# Mutating a minibinder against a tRNA-modifying enzyme

Target, tRNA-uridine aminocarboxypropyltransferase from Oceanimonas (possibly one domain of it): MSRATCSRCRLPERTCLCAETRPQPCPLPVIVLQHPLEARHAKSTVPLLQLALPTLQRVVAEHMAPPAPLPRGRWWLLYPGDEAVDIDTSPPGRLDIGGLVVLDGTWRKTRRLRHLNPWLNSLPALSFSQAPAGRYAIRKGPGGHALSTLESLTHVLGRISPAFDPAPLHHLLACRVAQFHPDD

Starting binder, 68 residues: MLSEEEQREEADRWADEQAEAFLEYQRESGSEEIREALRKGAKVIIDVEGRSFRVYVDGDDLKIKLLN

Predicted structure:
Amino acid sequence: MSRATCSRCRLPERTCLCAETRPQPCPLPVIVLQHPLEARHAKSTVPLLQLALPTLQRVVAEHMAPPAPLPRGRWWLLYPGDEAVDIDTSPPGRLDIGGLVVLDGTWRKTRRLRHLNPWLNSLPALSFSQAPAGRYAIRKGPGGHALSTLESLTHVLGRISPAFDPAPLHHLLACRVAQFHPDD
Amino acid sequence: MLSEEEQREEADRWADEQAEAFLEYQRESGSEEIREALRKGAKVIIDVEGRSFRVYVDGDDLKIKLLN
Repeated sequence: MSRATCSRCRLPERTCLCAETRPQPCPLPVIVLQHPLEARHAKSTVPLLQLALPTLQRVVAEHMAPPAPLPRGRWWLLYPGDEAVDIDTSPPGRLDIGGLVVLDGTWRKTRRLRHLNPWLNSLPALSFSQAPAGRYAIRKGPGGHALSTLESLTHVLGRISPAFDPAPLHHLLACRVAQFHPDD
Repeated sequence: MLSEEEQREEADRWADEQAEAFLEYQRESGSEEIREALRKGAKVIIDVEGRSFRVYVDGDDLKIKLLN
């Protein structure tokens, strides 16, 4: 019979990472808007994020309306730019962060998502400046930095919620990177 | 304390609620662009709590279908 993909992680069974996963809930609502062409990319880190953070909502689309209003706080867009507030130099408690929207794709694809979804530009924008240099050699994140979506979100969640444990995400990423570089 | 089965049931209910909330706001936002894209075969998927929902159009109505 044909080899199946894992029903939870959607990776091929031989590269399944469910056993390496220690899930925890997101400390706040997170929506990842992923460009459809990026969703097919084997090196996307969004599937790893969903394994580790099962309450994270992934939307694969070119168009969506704004998400439902939050009971507390505001939606913020995690996206670099001159107007973005730097989470590493601003106390997060003063920012009224109730949820995050994250765009996943190449720089060109994320700019297209913002063009197709103008409401994204009305959200307050959040960035960071003090994350460790990226160790994910498979793919660059938005803005030309060598950070994956997983690495970027992990950093920001740790700054928003000190109780958030980044170690399971770092472990999962390391396992995935090893699958692309299998040294005996 | 909730059993593992009860925890899974709550997670499934929450996932269904998130997918329906997304759909409700897509309906309210009224963008004909998403309906046209879906009619042309665009893929719109919502994944949360290990549950995957395809968004599709039935006439003028937006609907979701659980995939797994």

The site centres on a target strand, Q57 to A61, flanked by loops P54 to L56 and E62 to A68, with R10, P36 and Q50 also contributing. All structures and binding effects here are inferred by computation, and none is measured. Each variant mutates the best binder so far, called the working design.

## 1. V48->I

V48 lies in the binder's first strand. The starting design has no reliable placement on the target, so its residues have no assignable contacts. For V48->I, the model expects binding to fall. The placement stays uncertain, and the starting design is kept.

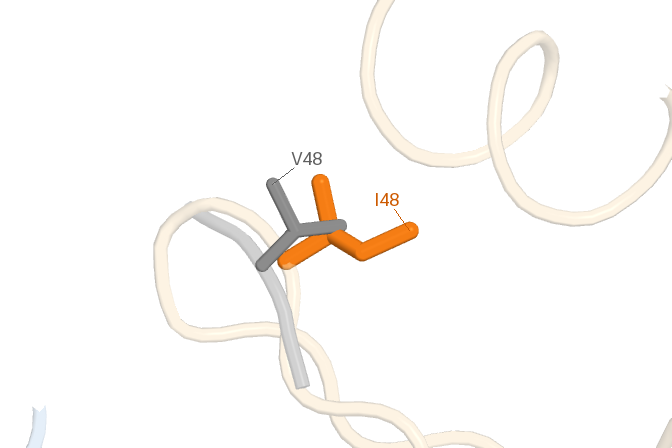
V48->I, old binder overlaid on the new pose, with the old side chain gray, the new one orange and target residues blue, though none is close enough to draw here. The close-ups each come from a single predicted structure, whose polar contacts are dashed; only those that persist from model to model count as bonds in the text.

## 2. Y25->W, D47->N

Y25 in the first helix gains a larger ring, and D47 in the first strand loses its charge. Engineered into the working design, the pair is predicted to loosen binding. No dependable pose emerges to explain why, and both are dropped.

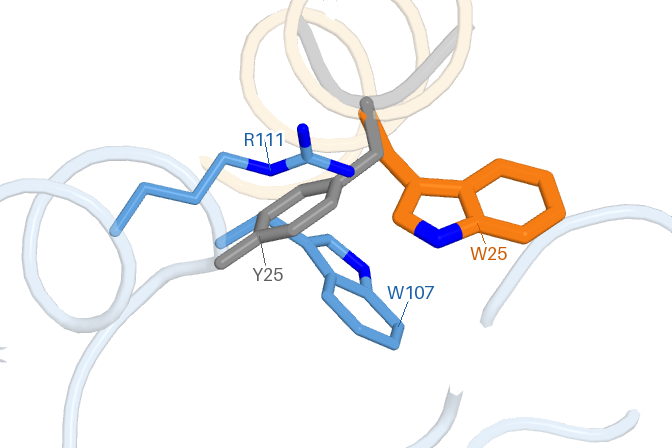
Y25->W with target W107 and R111, old binder overlaid on the new pose.

## 3. E49->K

This mutation reverses a charge in the loop after the first strand. The variant's predicted affinity is lower than the working design's. Its contacts remain undefined, so E49 stays without a structural explanation.

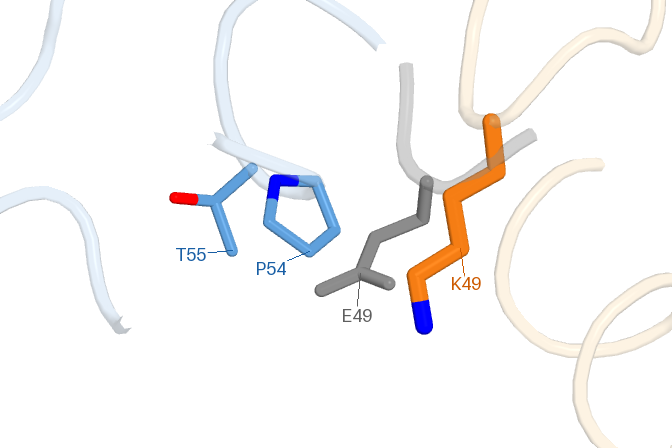
E49->K with target P54 and T55.

## 4. F22->L, Q26->E

In the first helix, F22 loses its ring and Q26 becomes acidic. For predicted binding, the combination is harmful. The binder still finds no settled position, and neither mutation is kept.

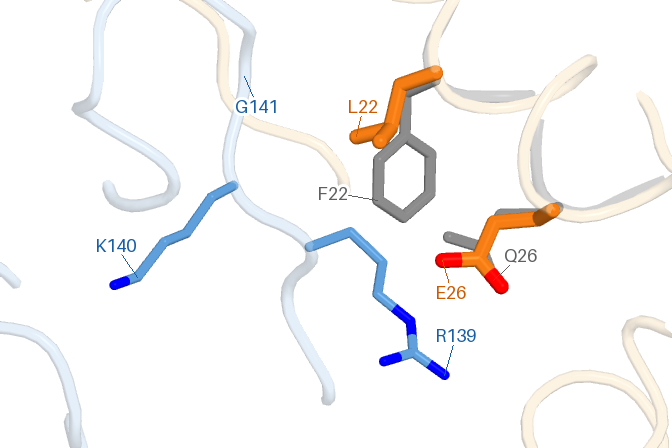
F22->L and Q26->E with target R139, K140 and G141, old binder overlaid on the new pose.

## 5. F22->Y

Here the ring of F22 gains a hydroxyl. In the prediction, this appears to compromise binding. With no trustworthy pose the cause is unclear, and the starting design remains.

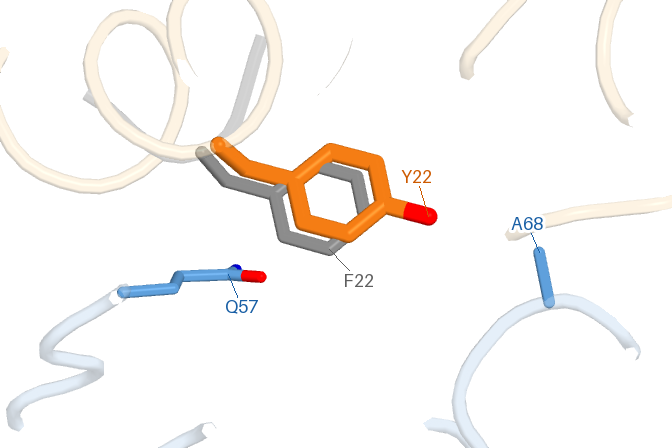
F22->Y with target Q57 and A68, old binder overlaid on the new pose.

## 6. A21->R, G30->L, V48->I

Three side chains grow: A21 in the first helix, G30 in the following loop and V48 in the first strand. Carrying all three, the binder is greatly improved in predicted binding and becomes the working design.

A defined pose appears. I48 rests against target T55 and Q57, L30 grazes target A65, and R21 has no consistent partner. Added nonpolar surface may help seat the binder, but V48->I alone was unfavourable, and no single mutation can take the credit.

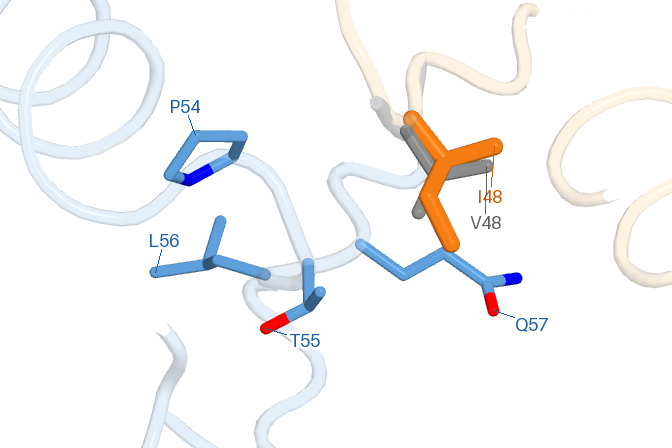
V48->I with target P54, T55, L56 and Q57.

## 7. F22->H, L30->F, N68->K

Binder F22 lies against target V59 and M64, L30 grazes target A65, and the terminal N68 brushes target R10. For these mutations, the model expects binding to fall sharply.

The pose becomes uncertain. Histidine may be too polar for the valine and methionine, or lysine may repel target R10, but the effects cannot be separated. All three are dropped.

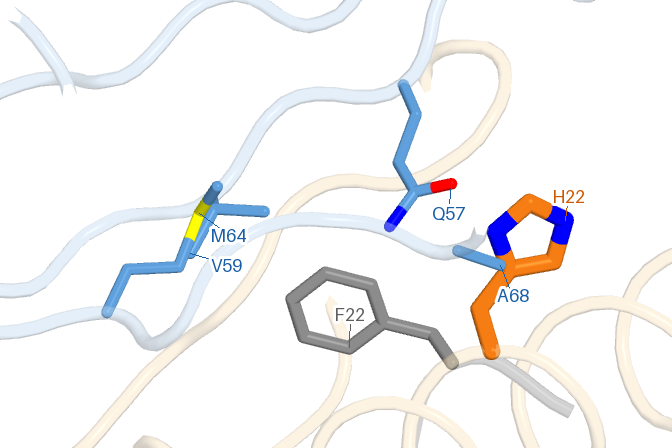
F22->H with target Q57, V59, M64 and A68, variant overlaid on the earlier pose.

## 8. Y25->R

Y25, in the first helix, leans on target A68 and P69. Introducing arginine is predicted to tighten binding greatly, and the mutation joins the working design.

R25 keeps the contact with A68 and hydrogen-bonds to the backbone of target P66. Proline-rich loops offer carbonyl acceptors but few donors, so a long, flexible donor probably suits this one. Elsewhere, binder S29 meets target A65, and binder K43 nears the like-charged target R40. Binder F22, I45 and I46 lose side-chain contact with target M64, V60 and Q57, respectively.

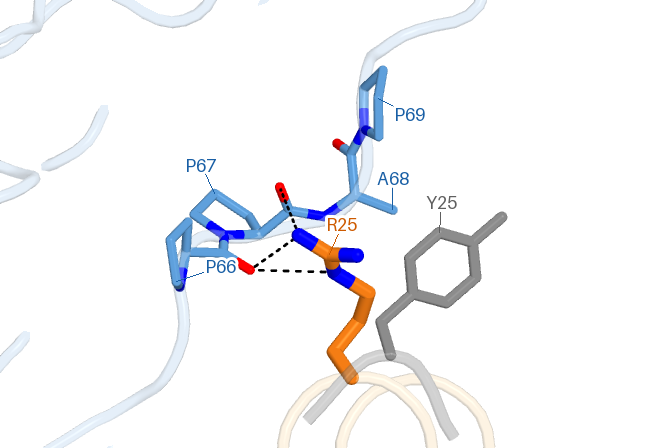
Y25->R with target P66, P67, A68 and P69.

## 9. R8->Y, W14->M, I45->M

In the binder's first helix, R8 sits near the target's own R8, and W14 covers target T55. In the strand, I45 shares a backbone hydrogen bond with target V60. The variant's predicted affinity is far below the working design's, and it is discarded.

The pose is lost despite removal of a repulsive charge. Methionine favours strands less than isoleucine and lacks tryptophan's flat face, so either replacement could contribute.

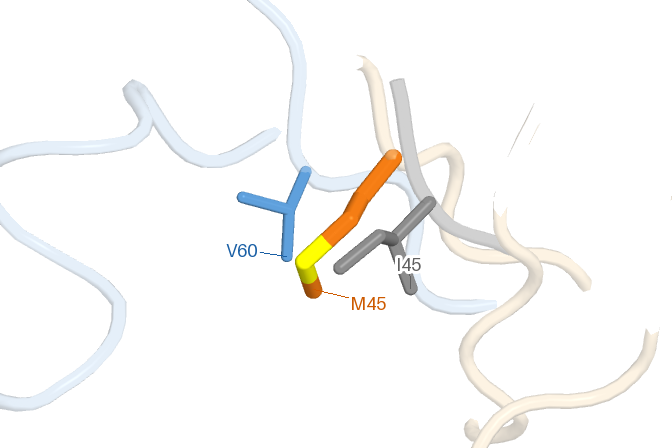
I45->M with target V60, variant overlaid on the earlier pose.

## 10. R25->A, S29->T, I48->K

Binder R25 bonds to the target P66 backbone and touches A68, S29 meets target A65, and I48 rests on target T55 and Q57. For predicted binding, this set is very harmful and is not kept.

No reliable placement survives. Alanine cannot supply arginine's hydrogen bond, and lysine puts a charge where a nonpolar side chain sat. Both are plausible causes, though neither is isolated.

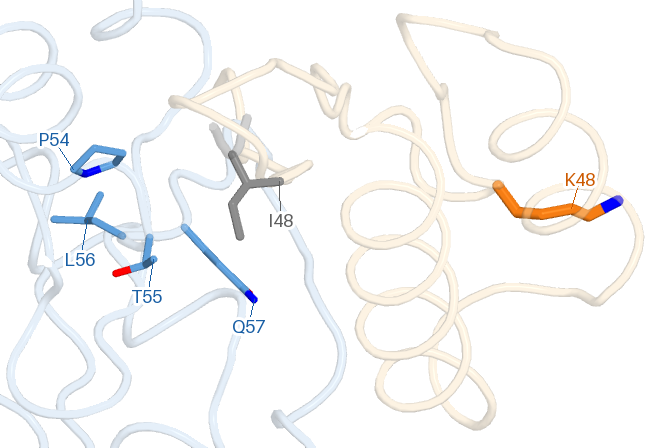
I48->K with target P54, T55, L56 and Q57, variant overlaid on the earlier pose.

## 11. S29->Y, D47->E

S29, in the first helix, touches target A65. D47, in the strand, lies against target R58, forming a backbone hydrogen bond and a salt bridge. In the prediction, the pair appears to boost binding, and both are carried forward.

Y29 spans target A65 and P66. E47 keeps the R58 interactions and adds a salt bridge to target R10 and a hydrogen bond to target Q50. Binder I46 regains target Q57, while K43 leaves target R40 and V60. Broader loop coverage and the acid's longer reach may share the gain.

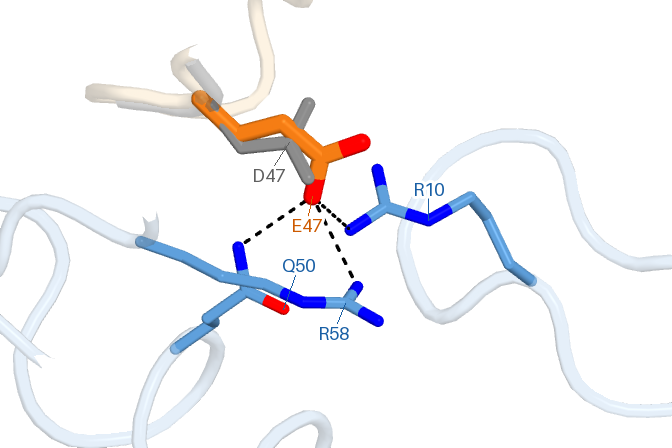
D47->E with target R10, Q50 and R58.

## 12. F22->L

F22 presses against V59 on the target strand. Carrying leucine instead, the binder is severely impaired in predicted binding, so F22 stays.

This mutation alone unsettles the pose. Leucine is also hydrophobic, which suggests that the size and flat shape of phenylalanine matter here.

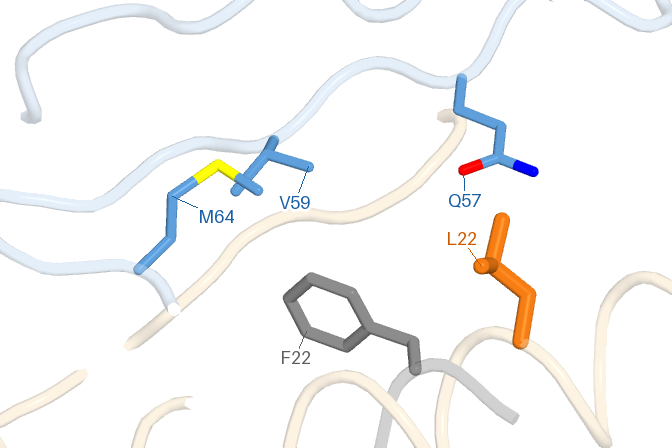
F22->L with target Q57, V59 and M64, variant overlaid on the earlier pose.

## 13. Q18->R, I48->A, E49->W

Binder Q18, in the first helix, skims target Q57, and I48 rests against it. E49 touches target P54 and forms a backbone hydrogen bond with it. For this trio, the model expects binding to drop steeply.

The placement is no longer dependable. Alanine may leave a gap, and tryptophan may crowd the end of the paired strands. None of the three is retained.

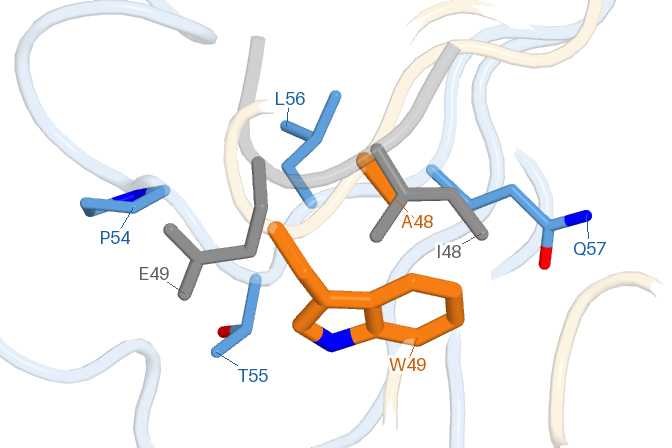
I48->A and E49->W with target P54, T55, L56 and Q57.

## 14. I34->E, E49->A

I34, in the binder's second helix, contacts target H63, while E49 lies against target P54. Engineered into the working design, the two are predicted to loosen binding greatly and are dropped.

The pose again becomes uncertain. Alanine can still form a backbone hydrogen bond, so the loss of the E49 side chain or the new charge at position 34 is the likelier cause.

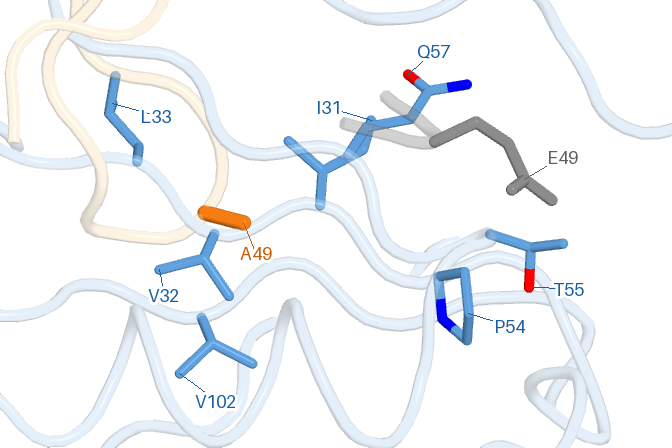
E49->A with target residues including P54, T55 and Q57, variant overlaid on the earlier pose.

## 15. W14->F, Y29->G

Binder W14 covers target T55, and Y29 spans target A65 and P66. The variant's predicted affinity is similar to the working design's, which is kept.

F14 still covers T55, so a smaller ring seems adequate. G29 only grazes A65. Binder Q18 gains a hydrogen bond to target Q57, while R25 loses one to the target P67 backbone. The ring at position 29 appears dispensable in this combination.

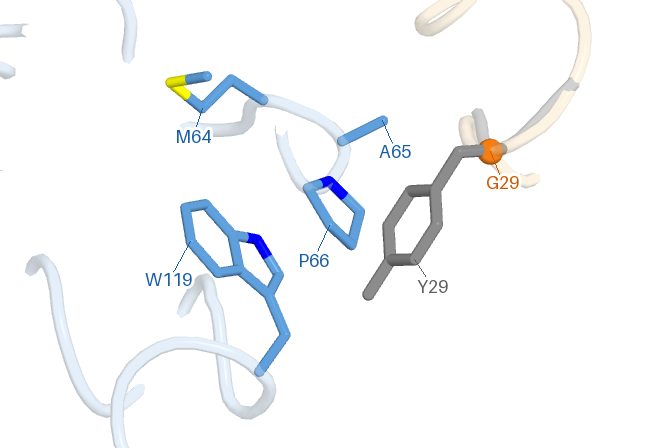
Y29->G with target M64, A65, P66 and W119.

## 16. Y29->F, E47->D

Binder Y29 lies over target A65 and P66, and E47 engages target R10, Q50 and R58. For predicted binding, the pair is essentially inconsequential, and the working design stands.

F29 keeps both loop contacts. D47 loses the Q50 bond but retains the R58 backbone bond and reaches both arginines, suggesting that charge matters more than length. Binder F22 regains target M64, and the backbone of binder G50 hydrogen-bonds to target R10.

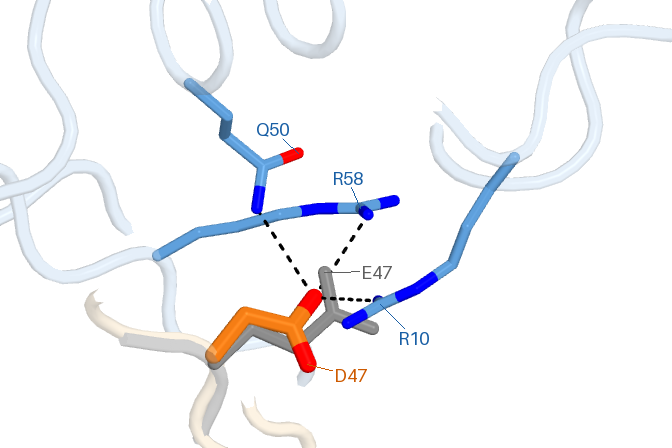
E47->D with target R10, Q50 and R58.

## What the target wants

The best design is variant 11, which carries A21->R, Y25->R, S29->Y, G30->L, D47->E and V48->I. It has a confidently modelled interface and is predicted to bind far better than the start.

Final binder: MLSEEEQREEADRWADEQAERFLERQREYLSEEIREALRKGAKVIIEIEGRSFRVYVDGDDLKIKLLN

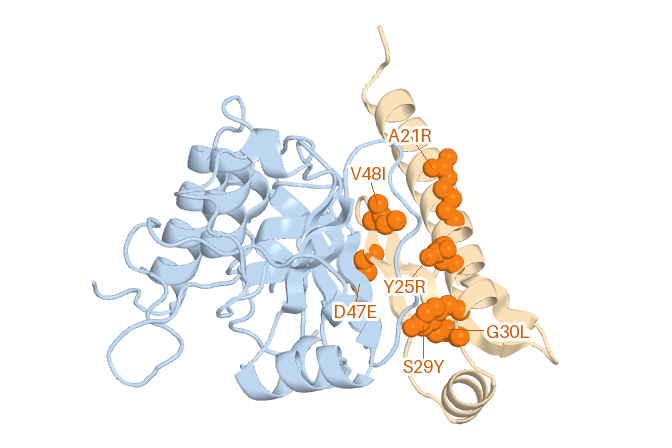
The final complex, with the target pale blue, the binder pale orange and side chains that differ from the start as orange spheres.

The predictions favor a binder strand paired along the target's, with backbone bonds from I45, E47 and E49 to target V60, R58 and P54. Position 47 suits an acid facing target R10 and R58. Branched nonpolar residues at 44, 46 and 48 cover target A61, V59 and Q57.

On the first helix, the clearest preferences are phenylalanine at 22, against target V59, and arginine at 25, donating hydrogen bonds to the target P66 and P67 backbone. Binder Q26 bonds to the target A65 backbone, while L30 and I34 cover target M64 and H63. Position 14 accepts tryptophan or phenylalanine, and position 29 appears tolerant.

The predictions argue against leucine at 22 and tyrosine at 25. With less certainty, since these mutations came in groups, they also disfavor a charge at 34 or 48, alanine at 25 or 48, methionine at 14 or 45, and alanine or tryptophan at 49.